The target is an L-amino acid ligase C-terminal domain-containing protein from Chloroflexota.

Target sequence: MILRHAIGEEVQSVERDTYAAGVMMIPIPSAGMLKAVKGVEEAEAVPLITGVEITAQLHHLLVPLPEGASYLGFIFARGDTPEAVEEAIRQAHSRLHFEIRREIPVLSMR

Starting antibody Fv, numbered sequentially along each chain: VH: DVQLKQSGPGLVQPSQSLSITCTVSGFSLTSANMHWVRQSPGKGLEWLGVIYKRGTTDYNAAFISRLTISKDNSKSQVFFKMNSLQANDTGIYYCGRLPTSFNPDYWGQGTSVTVSS VL: DIQMTQTTSSLSASLGDRVTISCRASQDIKKFLNWYQQKPDGTVKLLIYYASSLYSGVPSRFSGSGSGTDYSLTISNLEQEDIATYFCQQNYSISYTFGGGTKLEIK

Here is the predicted structure of the unmutated complex.
């Protein structure tokens, strides 16, 4: 099974003197092997986005929280207000597509 | 200083191909996304496509079957090729670095294209 | 594709006036809307991003507002250099789309 899903449940932002900044730690949506990541450049092109980092490795097994201890990557933004930053991060996240293949069909057949 | 200089023919016969080269200076193509926009008679702007800093592309769906955008980072050149031009493709074609919150926009001088019927 | 509509294609106003240019999107674009100025020589510049944020170096007499599907650009204290065509553009969804433009002339 290949999952194409944009996940953006948690966004953290901070207001400073002249701007707001934010980050999303991209959560793993389901267990399985990461086969592909698409849409990184499209996500980077969203207004206010300062970076998109994919730290998950292709062909490695993904384990969602709480059993896992990692994220797919990070989305960074900067803008005038926390609300603008958060919306930009969610928009960027929506452009990311993680193709995850289920590696243990035996569990689903038991 | 940032400059985008466009070259290519201004007059095209129907059903022929249009090729435009956008040569950039003052920045690296590996650090910027490059867009193509046209303005047709009546001053309507249409986004045609983008080549991203890492080389992937996205196209306006109406043009994807006949448009190819490519680049050569070492020559600082972006290439635009559109096939099967018709009279309604007449207009001014721009290459550009569209603005972000942190970078100003930079546009080429435009290539005026006339497709005679 | 998201359609962007500027119903007013042309405006005439006097120096010192306040003018408002409207833009409507065919769906909620969550304030991902830019305003551009195209001078008569063809030069295009960004004025407003994210519906209401003033781009660096743009005079404060320009302002933007709106949310959802309805947006506007306001130019206060109109100056001669403001003779231009003004375009809205959504950058919510690829393919990015522009409004038809509003040409501003000064009497």
């Amino acid at each position: 099974m290949i999952l194409r899903h944009a996940i953006g449940e948690e966004v953290q932002s901070v207001e400073r003197d002249t701007y707001a900044a934010g980050v999303m730690m991209i959560p793993i949506p389901s267990a399985g092997m990461l086969k592909a990541v698409k849409g990184v450049e499209e996500a980077e092109a969203v207004p206010l986005i300062t970076g998109v980092e994919i730290t998950a490795q292709l062909h490695h097994l993904l384990v969602p929280l709480p059993e896992g201890a990692s994220y797919l990557g990070f989305i960074f933004a900067r803008g005038d207000t926390p609300e603008a930053v958060e919306e930009a991060i969610r928009q960027a996240h929506s452009r990311l597509h993680f193709e995850i293949r289920r590696e243990i069909p035996v569990l689903s057949m038991r | 200083d940032v400059q985008l200089k466009q070259s290519g023919p201004g007059l095209v016969q129907p059903s022929q191909s249009l090729s435009i080269t956008c040569t950039v200076s003052g920045f690296s193509l590996t650090s910027a996304n490059m867009h193509w926009v046209r303005q047709s008679p009546g001053k309507g702007l249409e986004w045609l496509g983008v080549i991203y800093k890492r080389g992937t592309t996205d196209y306006n769906a109406a043009f994807i079957s006949r448009l190819t955008i490519s680049k050569d980072n070492s020559k600082s050149q972006v290439f635009f090729k559109m096939n099967s031009l018709q009279a309604n493709d007449t207009g001014i074609y721009y290459c550009g670095r569209l603005p972000t919150s942190f970078n100003p926009d930079y546009w080429g001088q435009g290539t005026s294209v006339t497709v005679s019927s | 594709d998201i359609q962007m509509t500027q119903t007013t294609s042309s405006l005439s106003a006097s120096l010192g006036d306040r003018v408002t240019i409207s833009c409507r999107a065919s769906q909620d674009i969550k304030k991902f809307l830019n305003w551009y100025q195209q001078k008569p020589d063809g030069t295009v510049k960004l004025l407003i991003y994210y519906a209401s944020s003033l781009y660096s170096g743009v005079p404060s007499r320009f302002s933007g507002s709106g949310s959802g599907t309805d947006y506007s650009l306001t130019i206060s204290n109109l100056e001669q250099e403001d003779i231009a065509t003004y375009f809205c553009q959504q950058n919510y969804s690829i393919s990015y789309t522009f409004g038809g433009g509003t040409k501003l002339e000064i009497k």

All structures and binding outcomes here are a model's predictions, not measurements.

What does heavy-chain Asp58Lys, in CDR-H2, do to the starting design?

Result: Predicted affinity rises, and this design becomes the reference, on which later trials build. Aspartate holds a negative charge close to the target's Glu42, whereas lysine forms a salt bridge with it, so relief of repulsion is a likely cause. Heavy-chain Tyr52 and Ser101 also gain contact with target Ala45 and Leu48, respectively.

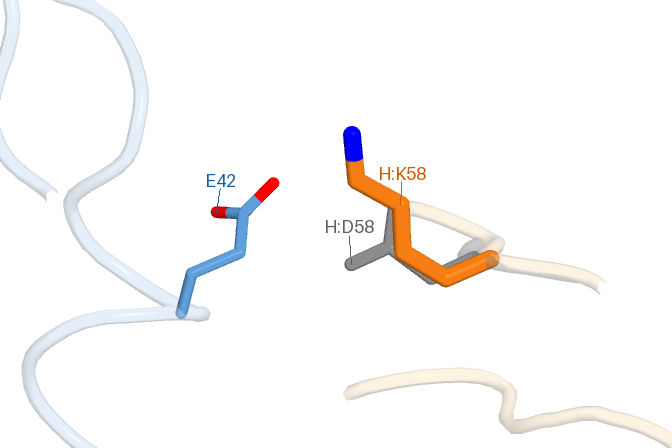
Heavy-chain Asp58Lys beside target Glu42, with the old side chain gray, the new one orange and the target's residues blue. Dashes in these pictures mark polar contacts in a single prediction; the text goes by what most predictions agree on, which may be fewer bonds.

How does light-chain Phe32Tyr, in CDR-L1, compare with the reference?

Result: Computed binding goes down. Phenylalanine lies against the target's loop residues Val46 and Pro47 and helix residues Glu87, Ala88 and Gln91. Tyrosine keeps only the loop contacts, suggesting that its hydroxyl fits poorly here. Heavy-chain Phe102 also leaves target Arg78, and light-chain Ser53 loses its hydrogen bond to target Asp80.

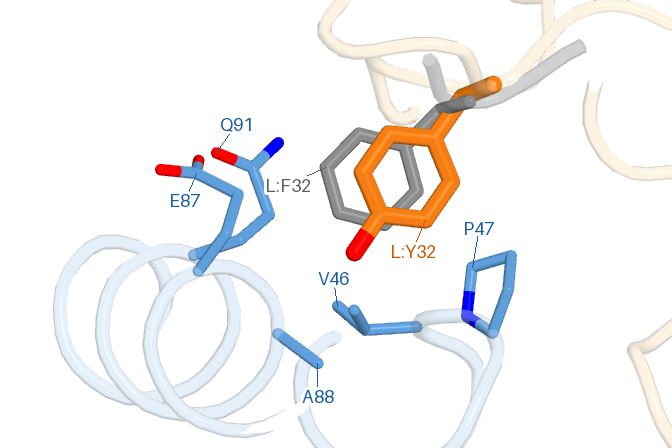
Light-chain Phe32Tyr with target Val46, Pro47, Glu87, Ala88 and Gln91.

What follows from heavy-chain Lys58Asn?

Result: The modelled interaction gets stronger, and this becomes the reference. The salt bridge to target Glu42 gives way to a hydrogen bond. Positive charge therefore seems unnecessary: both replacements remove the original repulsion, and the shorter, neutral amide may simply fit better.

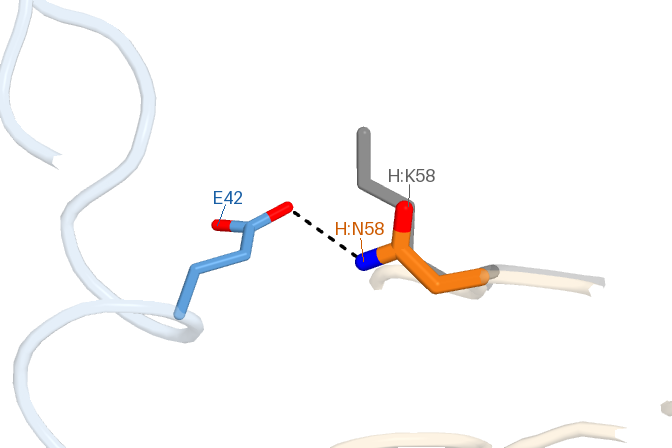
Heavy-chain Lys58Asn beside target Glu42.

What happens with heavy-chain Tyr52Lys, in CDR-H2?

Result: Predicted affinity falls sharply. Tyrosine rests on the target helix at Glu41, Glu42 and Ala45; with lysine, the model cannot place the antibody reliably. Although lysine complements the nearby charges, it probably cannot substitute for the ring's broad surface.

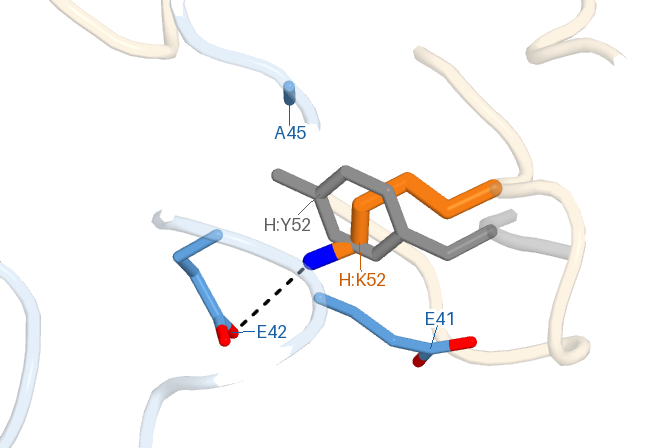
Heavy-chain Tyr52Lys with target Glu41, Glu42 and Ala45.

How does heavy-chain Phe102Tyr, in CDR-H3, fare?

Result: Computed binding is about the same, and the reference stays. Phenylalanine touches target Leu48, Thr50 and Arg78, while tyrosine retains only Arg78. The contacts do not explain why this loss costs so little.

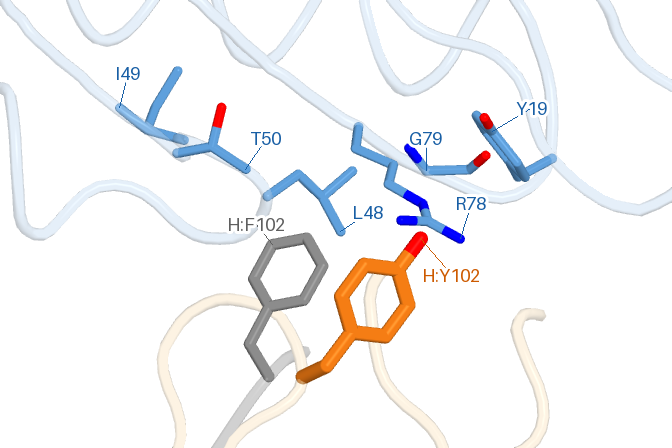
Heavy-chain Phe102Tyr with target residues including Leu48, Thr50 and Arg78.

What is the effect of light-chain Phe32Leu?

Result: By the model, this design is less likely to bind. Leucine keeps target Pro47 but loses Val46 and the helix contacts. Being hydrophobic is apparently insufficient without the ring's size and shape.

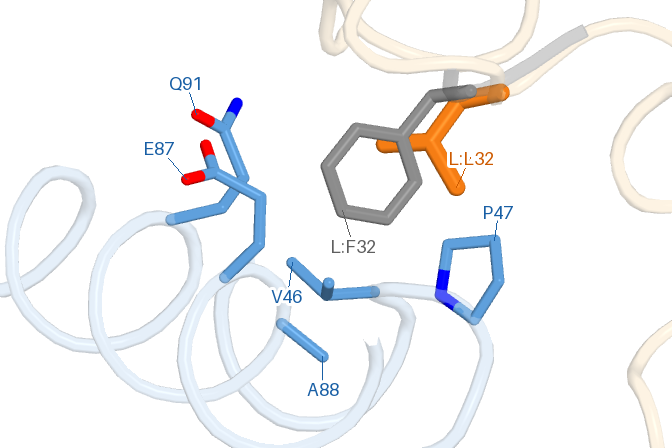
Light-chain Phe32Leu with target Val46, Pro47, Glu87, Ala88 and Gln91.

And light-chain Phe32Asp?

Result: Predicted affinity is much lower, and no dependable binding arrangement emerges. Aspartate removes the ring that spans the target's loop and helix, and would put a negative charge near target Glu87. Both effects may contribute.

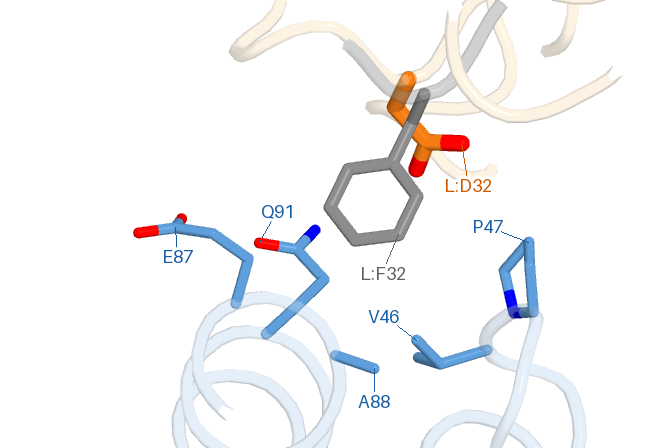
Light-chain Phe32Asp laid onto the reference's pose, with target Val46, Pro47, Glu87, Ala88 and Gln91.

What does light-chain Ile94Asn, in CDR-L3, do?

Result: The modelled interaction gets weaker. Like isoleucine, asparagine touches target Glu42 and Arg95, and it adds a hydrogen bond to Arg95. However, heavy-chain Asn58 loses its bond to Glu42. The nonpolar isoleucine may help hold that neighbouring pair in position.

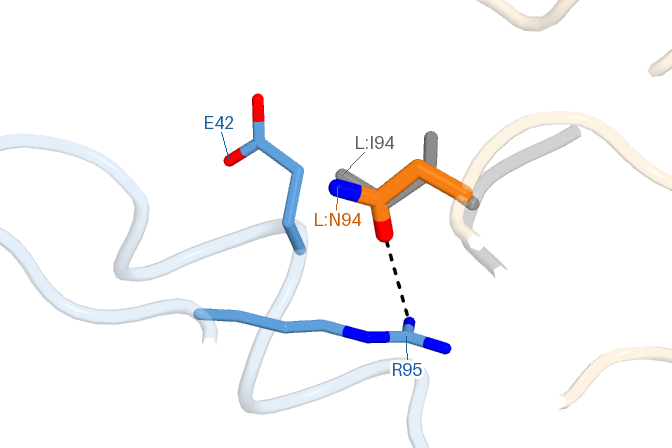
Light-chain Ile94Asn with target Glu42 and Arg95.

What comes of light-chain Ser93Pro, also in CDR-L3?

Result: Computed binding goes down steeply. Serine only grazes target Gln91 and Arg95, and proline grazes just Arg95, but the effects spread. Light-chain Tyr92 loses its backbone hydrogen bond to target Gln91, heavy-chain Asn58 its bond to target Glu42, and heavy-chain Tyr52 its contact with target Ala45. Light-chain Tyr49 gains contact with target Leu48. Proline's constrained backbone probably reshapes the loop.

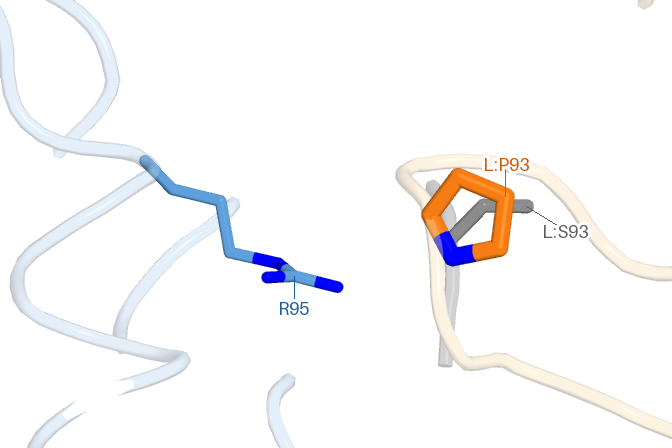
Light-chain Ser93Pro beside target Arg95.

How does heavy-chain Ser101Tyr, in CDR-H3, compare?

Result: Predicted affinity hardly moves, so the reference keeps serine. Tyrosine preserves the contact with target Leu48 and extends to Arg78 and Gly79. There is evidently room for a ring, but no clear reward for one.

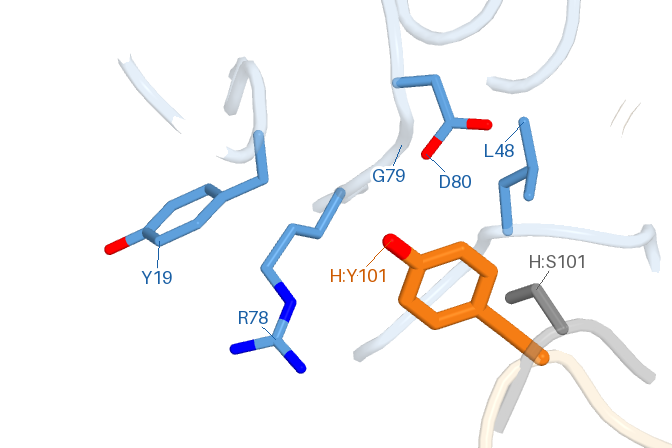
Heavy-chain Ser101Tyr with target residues including Leu48, Arg78 and Gly79.

What happens with light-chain Ile94Asp?

Result: Predicted affinity falls. Aspartate still touches target Arg95, but sets a like charge beside Glu42 where isoleucine made nonpolar contact. The heavy-chain Asn58 hydrogen bond disappears again, and light-chain Phe32 leaves target Val46. Since neutral asparagine also lowers computed binding, repulsion is probably only part of the cause.

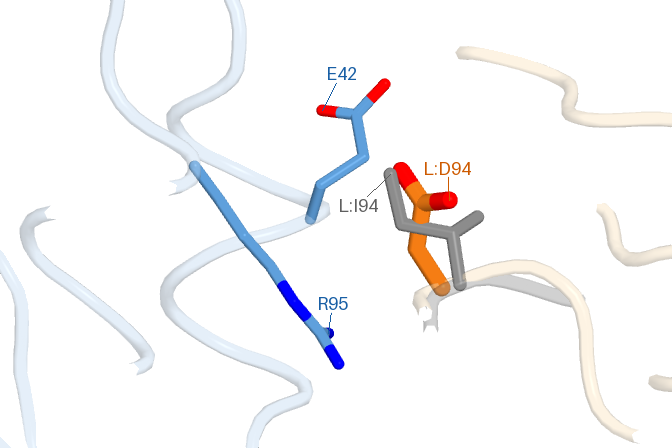
Light-chain Ile94Asp with target Glu42 and Arg95.

What is the effect of light-chain Phe32Arg?

Result: Computed binding goes down. Arginine keeps target Pro47 and forms a salt bridge with Glu87, but gives up Val46, Ala88 and Gln91. Light-chain Ser53 also loses its bond to target Asp80. The charge pair seemingly cannot make up for phenylalanine's close fit.

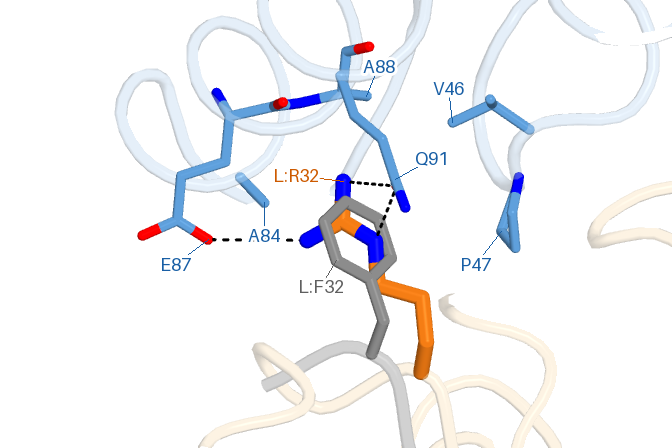
Light-chain Phe32Arg with target residues including Pro47 and Glu87.

How does light-chain Ser93Arg fare?

Result: The model rates binding as less likely. Serine's faint contacts vanish, and arginine finds no lasting partner. Light-chain Phe32 loses target Val46, although light-chain Asn91 gains a backbone hydrogen bond to target Arg95, light-chain Tyr49 meets target Leu48, and heavy-chain Asn58 lies closer against target Glu42. These mixed shifts give no clear explanation; small, unconstrained serine may simply suit the loop.

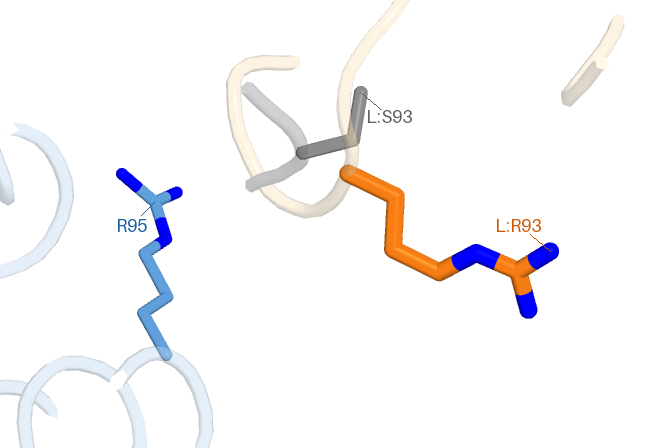
Light-chain Ser93Arg beside target Arg95.

What follows from light-chain Asn91Ser, in CDR-L3?

Result: The modelled interaction is essentially unchanged, as is the reference. Both small polar residues sit against target Pro47, suggesting that this contact does not need the amide.

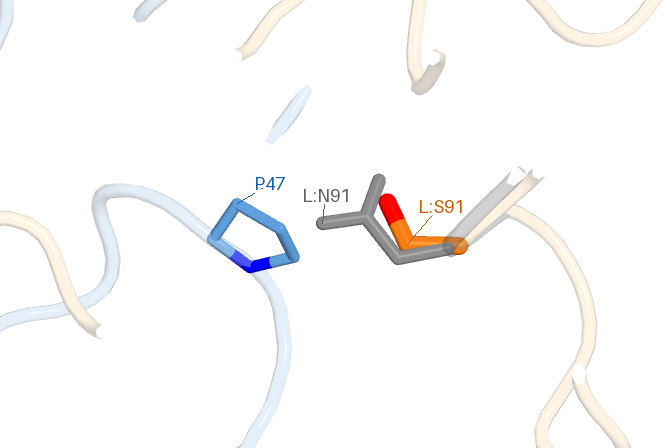
Light-chain Asn91Ser beside target Pro47.

What does heavy-chain Ser101Arg do?

Result: Predicted affinity stays level, and the replacement is not kept. Arginine trades serine's contact with target Leu48 for a salt bridge to Asp80, while light-chain Tyr49 picks up Leu48. As with tyrosine here, new contacts bring no clear benefit.

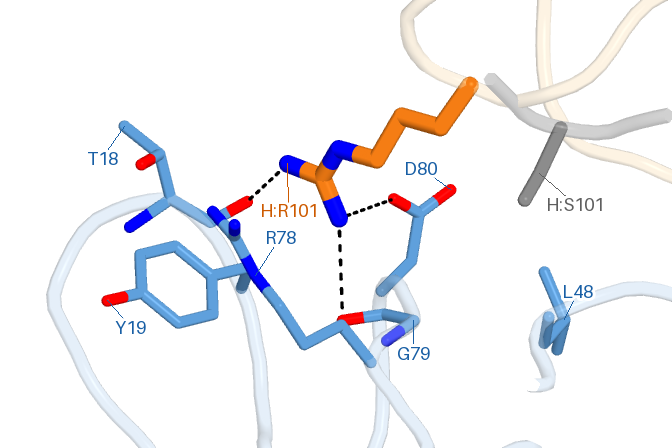
Heavy-chain Ser101Arg with target residues including Leu48 and Asp80.

What comes of heavy-chain Asn33Trp, in CDR-H1?

Result: Computed binding holds roughly steady, so asparagine remains. It just brushes target Ala45, whereas tryptophan lies against both Glu44 and Ala45. Why the added surface yields nothing is unclear from the contacts.

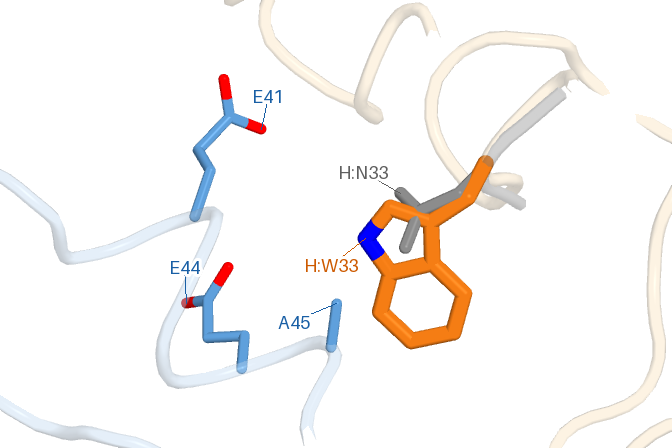
Heavy-chain Asn33Trp with target Glu41, Glu44 and Ala45.

How does light-chain Tyr50Asn, in CDR-L2, compare?

Result: By the model, binding is about as likely as before, and the reference stands. Tyrosine touches Ala84 on a target helix, while asparagine touches the loop residue Leu48 instead. The ring appears dispensable here.

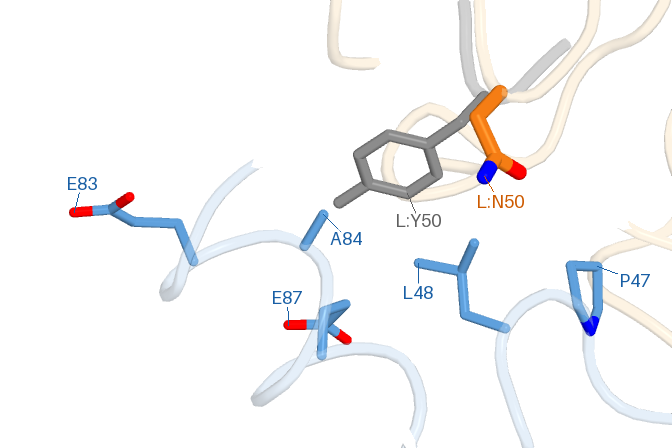
Light-chain Tyr50Asn with target residues including Leu48 and Ala84.

Which design is best overall?

It is the design from the third trial, differing from the start only by heavy-chain Asp58Asn, reached by way of lysine. Its predicted affinity is far higher than the starting design's, and the model has moderate confidence in its interface.

Its sequence: VH: DVQLKQSGPGLVQPSQSLSITCTVSGFSLTSANMHWVRQSPGKGLEWLGVIYKRGTTNYNAAFISRLTISKDNSKSQVFFKMNSLQANDTGIYYCGRLPTSFNPDYWGQGTSVTVSS VL: DIQMTQTTSSLSASLGDRVTISCRASQDIKKFLNWYQQKPDGTVKLLIYYASSLYSGVPSRFSGSGSGTDYSLTISNLEQEDIATYFCQQNYSISYTFGGGTKLEIK

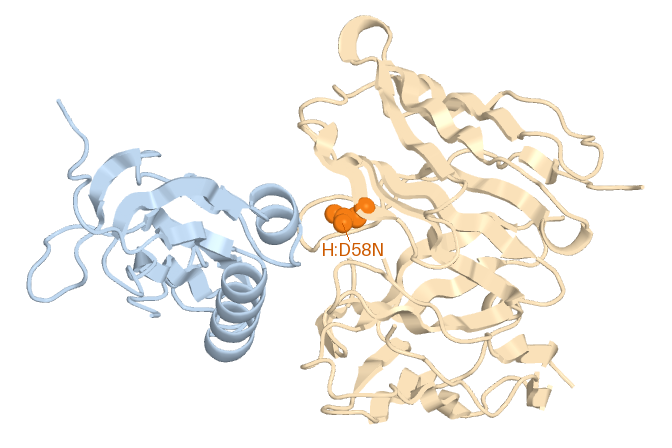
The whole final complex, with the target pale blue, the antibody pale orange and heavy-chain Asn58 as orange spheres.

What does this target want from a binder?

Along the target's acidic helix, the predictions favor a neutral hydrogen-bond donor at heavy-chain 58 facing Glu42, and the ring of heavy-chain Tyr52 across Glu41, Glu42 and Ala45. Heavy-chain Lys53, Arg54 and Thr56 hydrogen-bond to target Glu41, and Arg54 forms salt bridges with Glu41 and Glu44, though no trial tests these positions.

On the light chain, they favor phenylalanine at 32, spanning the target's Val46–Pro47 loop and the Glu87–Gln91 stretch of helix; tyrosine, leucine, aspartate and arginine all lower predicted affinity. They also favor nonpolar isoleucine at 94 and small serine at 93, beside light-chain Tyr92, whose backbone hydrogen-bonds to target Gln91 and Arg95. Heavy-chain 33, 101 and 102 and light-chain 50 and 91 tolerate the replacements tried, without gain.

The predictions argue against negative charge near target Glu42, proline or arginine at light-chain 93, and trading the rings of heavy-chain Tyr52 or light-chain Phe32 for a charged side chain, even a complementary one.